User: Which surface of the Immunity 51 family protein from Flammeovirgaceae does this nanobody cover?

Target: MKTSKDLNIPENLQEIISKEEYWEDDQFFPLNISITYGYDGDKSYTSYQISFEPEDAFEEINNIIRELKGEVSGYEWEVLIRKYLELKDPKLEEYTNGDSEWETCVLWITSEDFFRKLLDHTIEVTINHALAYKLLS

Starting nanobody: EVQLVESGGGLVQTGDSLRLSCAASGSILGNVIAAWFRQAPGKQRELVARVNKDGRTKYADFAKVRFTISRDTAKQTVYLQMSSLRPEDTAVYYCAVADTYQGYWGQGTQVTVSS

Computed backbone of the complex, before any changes:
């Protein structure tokens, strides 16, 4: 099973982003990783993003969400992941930003070290059905 | 353990059709999504098409009209039918499958489209 230790961010990241606007890593399919630069006024930062479309994968978790919440969406998946983070790593939850839509769950963070933790936690949520049930009950 | 083997690539001319196949060597049943990705020289790997377990499909914009993904669950095989091929379709094409626990990738098959 892959973990954040399998994520190898290229040394020429800046070159790739300036040319392609993003660096993406699909090895965690169906999770997608995307890295780009963001701006807050004049200040730049690196944005590390996880995204996925719930309808494409994780149907056992989707069934739990549907049973307990009535519907599945990117928004509901973000809620589930944030509940997990609040329990396991509240500081990480504080730094985690959301950009989810109905069809897509999107979480991002500006620290590589925190992002690697977010990736590992997100993977755990996608496979731990009993925990998902507890968190949403 | 699961292995995916792509086949059907090769050298073709602009306008030709080609069908790629991806055969699974193990039993990959249950909640599986299947996809084709491609990586052109000097570019990042990109999604071409995917099909979920319910049969719903999604295509990249460049593929929507010309390519068709399909799955034969009895044969545990995923296909990519490509038509009206162009030189910009030249790439290594990869099959991917994801179950509840992890994703699996093939080694890729080269497609080269000449003018």

Expert: It covers the target loop bearing D26, F29 and P30 and the acidic stretch of E53, E55 and D56, reaching out to W23 and I127. Numbering is sequential along each chain, not an antibody scheme. All structures and binding effects here are computed predictions, not laboratory measurements.

User: Call the best design so far the baseline. What does the nanobody mutation A35→P do?

Expert: A35 in CDR1 rests against target F29. Predicted affinity falls. Proline still meets F29, but binder K58 loses its packing against target E53. The rigid ring may distort the backbone.

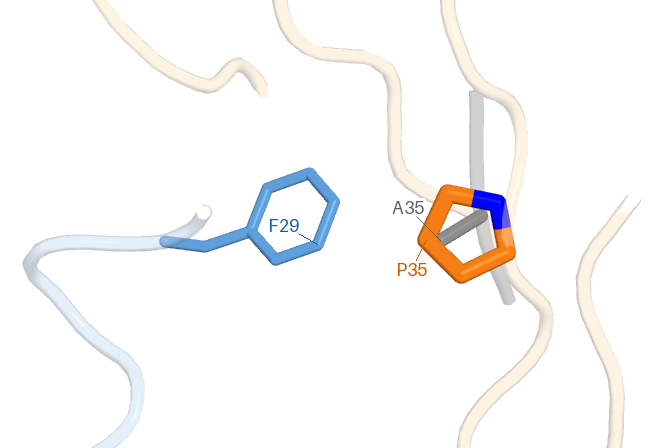
A35→P beside target F29, with the old side chain gray, the new one orange and target residues blue. Dashes in these pictures mark polar contacts in a single prediction; the text goes by what most predictions agree on, which may be fewer bonds.

User: And R50→G?

Expert: R50 in CDR2 forms salt bridges with target E53 and D56. The calculation strongly disfavors this design and finds no reliable binding pose, probably because glycine leaves those acids without a key partner.

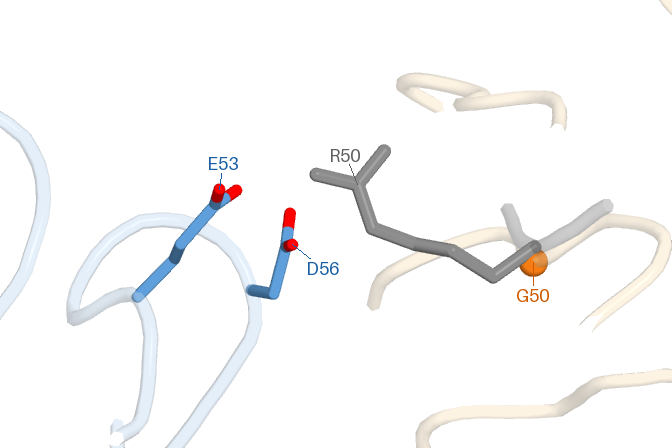
R50→G with target E53 and D56.

User: What about N31→D with R50→H?

Expert: N31 in CDR1 has no stable contact, while R50 pairs with the two acids. Computed binding goes down. D31 makes no lasting contact either, and H50 touches and hydrogen-bonds to target D56. The missing salt bridges are a likely cause, though the mutations are not separated.

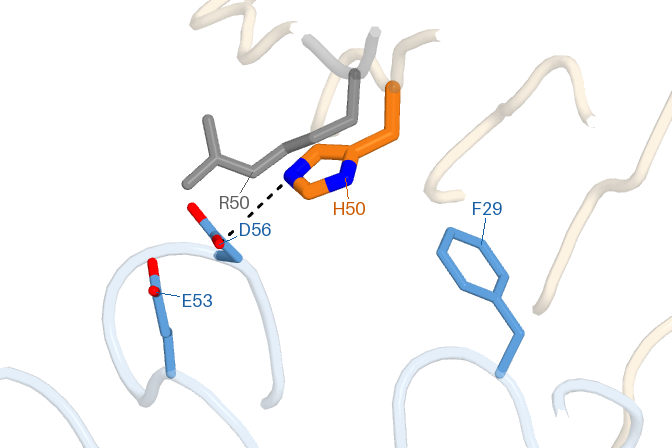
R50→H with target F29, E53 and D56.

User: How do I33→K and Q102→N fare together?

Expert: I33 in CDR1 lies against target F29 and D56, and Q102 in CDR3 grazes target M1. This is a much poorer predicted binder, with no dependable pose. A charge beside F29 may be costly, but either mutation could contribute.

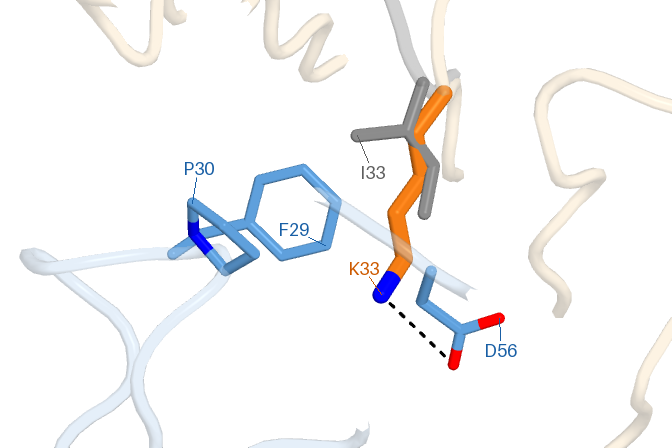
I33→K with target F29, P30 and D56.

User: And A98→D with T100→E?

Expert: In CDR3, A98 sits on target F29 and P30, while T100 brushes target E60, T126, I127 and H129. Predicted affinity falls sharply, and the nanobody cannot be placed with confidence. Two added negative charges plausibly suit neither the nonpolar patch nor the acids nearby.

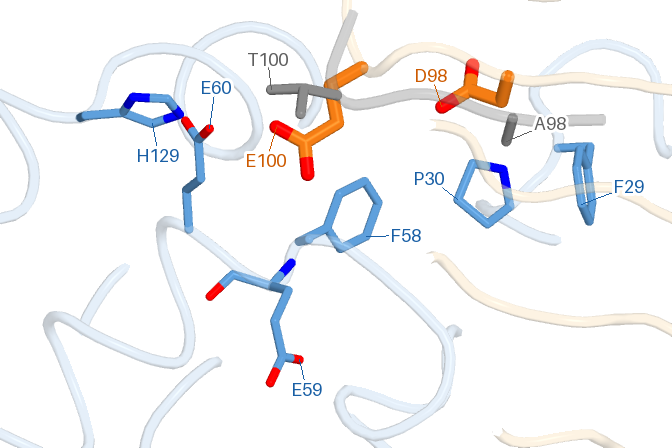
A98→D and T100→E with target F29, P30, E59 and E60.

User: What if I33→K comes with V97→E?

Expert: I33 contacts target F29 and D56, and V97 in CDR3 only skims F29. The design comes out far behind in the prediction, without a trustworthy pose. Both designs containing K33 suffer, which casts suspicion on lysine without isolating it.

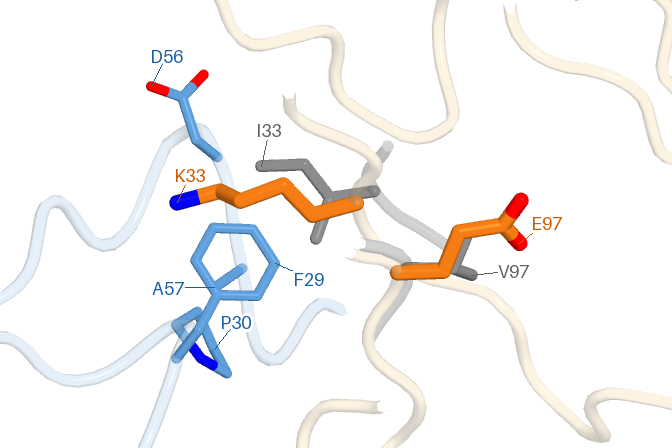
I33→K and V97→E with target F29, P30, D56 and A57.

User: What does R50→Y do?

Expert: It replaces the arginine bridging target E53 and D56. The calculation disfavors it. Tyrosine touches and hydrogen-bonds to D56, while binder R56, K58 and A96 lose contacts with target E55, E53 and F29, respectively. A hydrogen bond apparently cannot replace the positive charge.

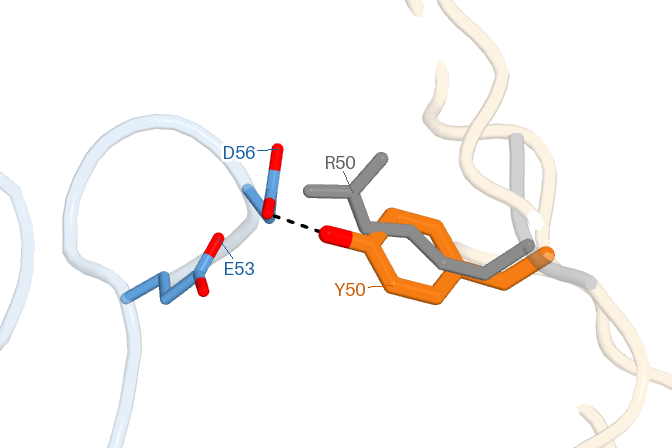
R50→Y with target E53 and D56.

User: And N52→R?

Expert: N52 in CDR2 hydrogen-bonds to the backbone of target E55. Predicted affinity rises, making this the baseline. R52 forms salt bridges with target E53 and D56 and lies against E55 and D56, although binder K58 stops packing against E53. Another long, positive side chain seems to complement this acidic cluster.

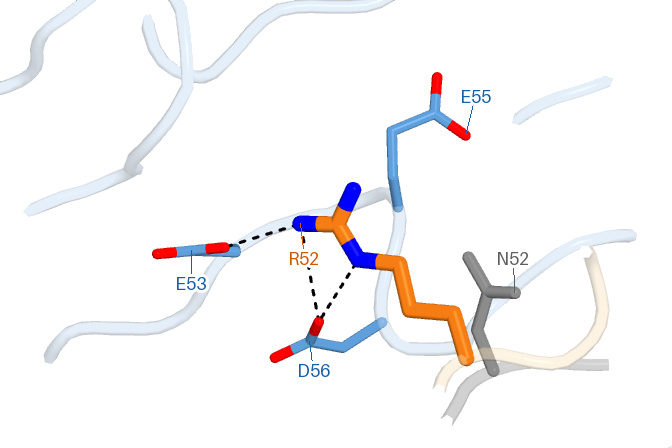
N52→R with target E53, E55 and D56.

User: How about Y101→L?

Expert: Y101 in CDR3 leans on target I127. Computed binding is essentially unchanged, so the baseline keeps tyrosine. Leucine touches target M1 and I127, suggesting that another nonpolar group can do the ring's job.

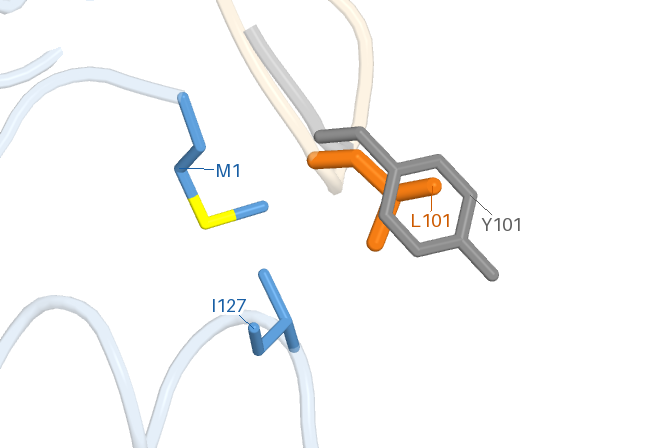
Y101→L with target M1 and I127.

User: What happens with T100→G?

Expert: In the current baseline, T100 rests on target I127. The design comes out ahead in the prediction and is carried forward. G100 lightly touches target P30, A57 and F58. Binder Y101 leaves I127 for target L31 and I123 and hydrogen-bonds to the backbone of target K2. Glycine's flexibility may let its neighbor settle differently.

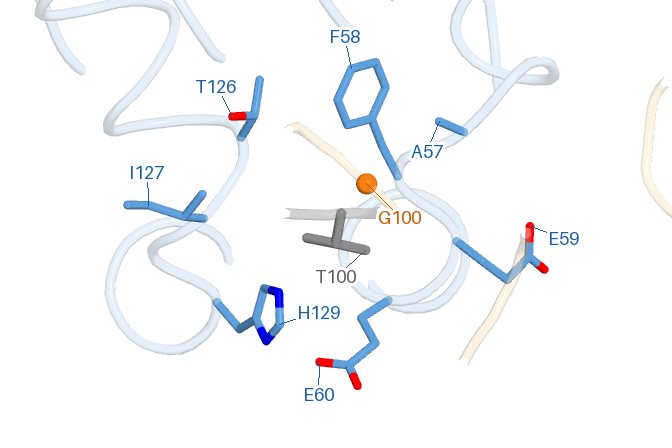
T100→G with target A57, F58 and I127.

User: And R56→K together with Y101→I?

Expert: R56 in CDR2 now has no persistent contact, while Y101 touches target M1, K2, F28, L31 and I123. The result is a better predicted binder, and both mutations join the baseline. K56 also lacks a steady partner, whereas I101 nestles among target M1, L31, F58, I123 and T126. That largely hydrophobic fit may explain the gain, but neither mutation is tested alone.

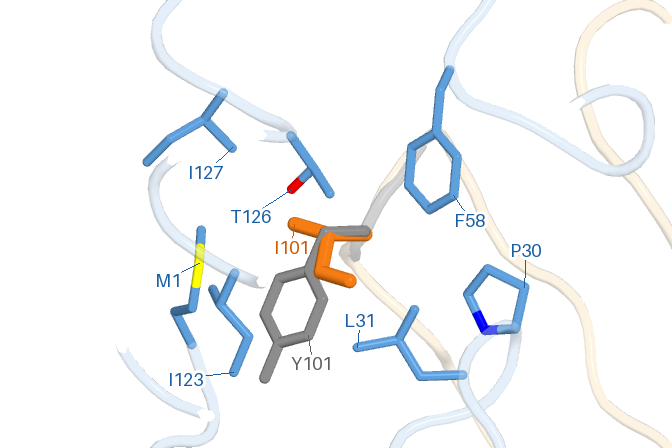
Y101→I with target M1, L31, F58, I123 and T126.

User: What about A35→L?

Expert: A35 still sits against target F29. Computed binding goes down steeply. Leucine keeps that contact, but binder R52 loses its packing against target D56. The extra bulk probably pushes the surfaces out of alignment.

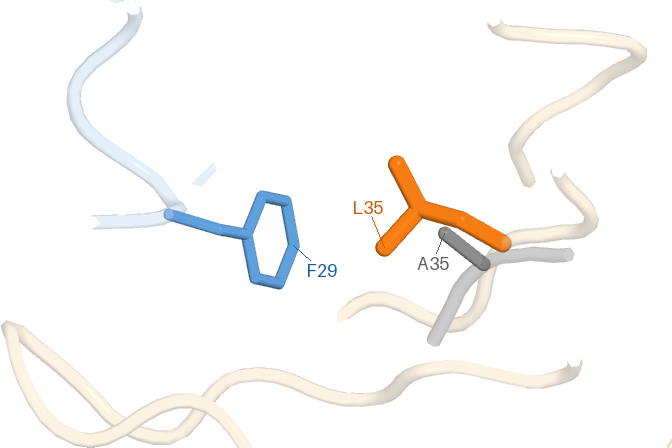
A35→L with target F29.

User: How does I33→L with G100→R fare?

Expert: I33 meets target F29 and D56, and G100 grazes target P30, A57 and F58. The pair comes out behind in the prediction. L33 keeps both contacts, and R100 gains a salt bridge to target E60. That bridge may not repay the loss of glycine's flexibility, though this design alone cannot assign the cause.

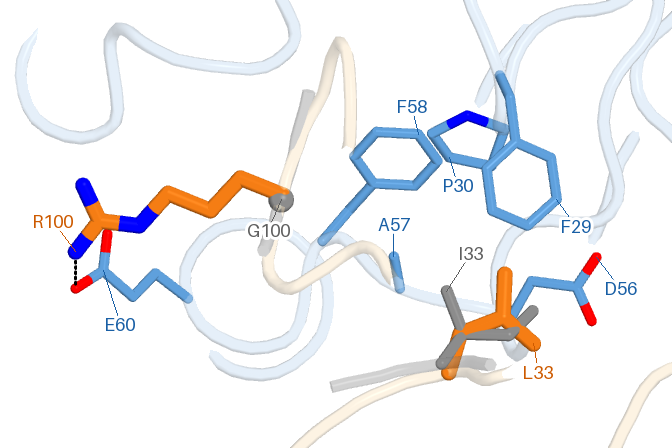
I33→L and G100→R with target F29, D56 and E60.

User: And K53→E with A96→S?

Expert: Binder K53 in CDR2 has no stable contact at this stage, and A96 in CDR3 lies against target F29. Predicted affinity falls a long way. S96 scarcely reaches F29, binder R52 loses both salt bridges, and binder A98 leaves target P30. Repulsion from the acidic surface, a hydroxyl beside the ring, or both could be responsible.

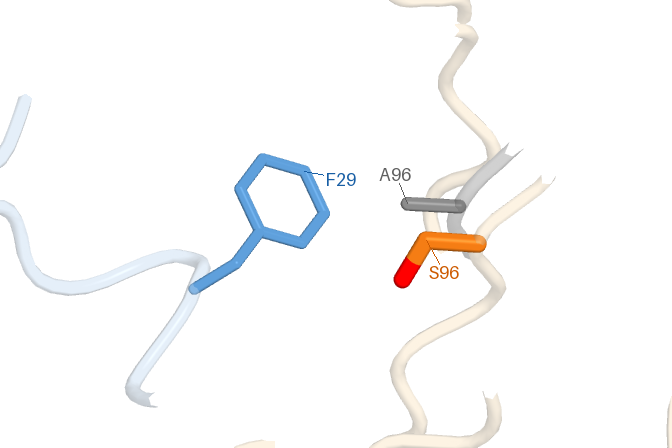
A96→S with target F29.

User: What does V97→L do?

Expert: V97 makes only glancing contact with target F29. The prediction comes out about level, and the baseline stands. Leucine is just as peripheral, which probably explains the indifference.

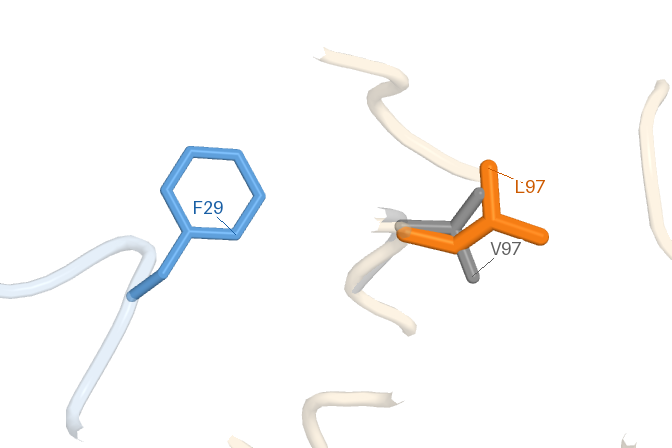
V97→L with target F29.

User: And I33→L by itself?

Expert: I33 rests on target F29 and D56. Predicted affinity hardly moves, so isoleucine stays. Leucine preserves both contacts, which points to G100→R as the likelier liability in the earlier pair.

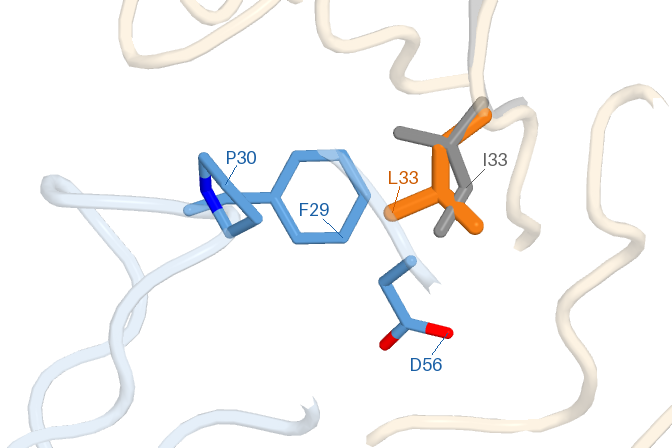
I33→L with target F29, P30 and D56.

User: How about A35→F?

Expert: The methyl group of A35 meets target F29. This design is heavily disfavored by the calculation. F35 touches target F29 and D56, binder G103 gains a backbone hydrogen bond with F29, and binder R52 trades its salt bridge with target E53 for one with E55. Binder I33 loses F29, however, and binder F37 loses target D26. The large ring seems to displace its neighbors.

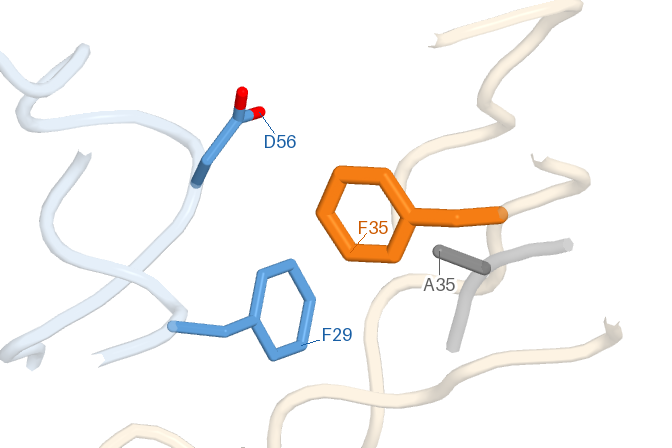
A35→F with target F29 and D56.

User: Which design is best overall?

Expert: The one carrying N52→R, R56→K, T100→G and Y101→I. It is a far better predicted binder than the starting nanobody, and its interface is modelled with confidence.

Its sequence: EVQLVESGGGLVQTGDSLRLSCAASGSILGNVIAAWFRQAPGKQRELVARVRKDGKTKYADFAKVRFTISRDTAKQTVYLQMSSLRPEDTAVYYCAVADGIQGYWGQGTQVTVSS

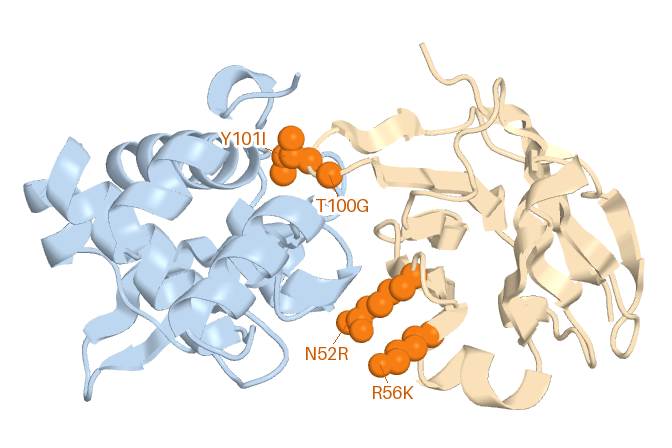
The final complex, with the target pale blue, the binder pale orange and the mutated side chains as orange spheres.

User: So what does this target want from a binder?

Expert: The predictions favor a close, nonpolar fit around target F29: isoleucine or leucine at binder position 33, and small alanines at 35, 96 and 98. Framework F37 and W105 also meet that ring, R45 pairs with target D26, and Q44 hydrogen-bonds to the backbone of target Y22 and E24, though these framework residues are never varied.

They also favor arginines at binder positions 50 and 52, facing target E53 and D56. In CDR3, they prefer glycine at 100 beside a hydrophobic residue such as isoleucine at 101, which reaches target L31, F58 and I123.

They disfavor proline or bulk at 35, losing the arginine at 50, and the combinations that put charged or polar side chains around target F29. A new salt bridge or hydrogen bond does not by itself guarantee better computed binding.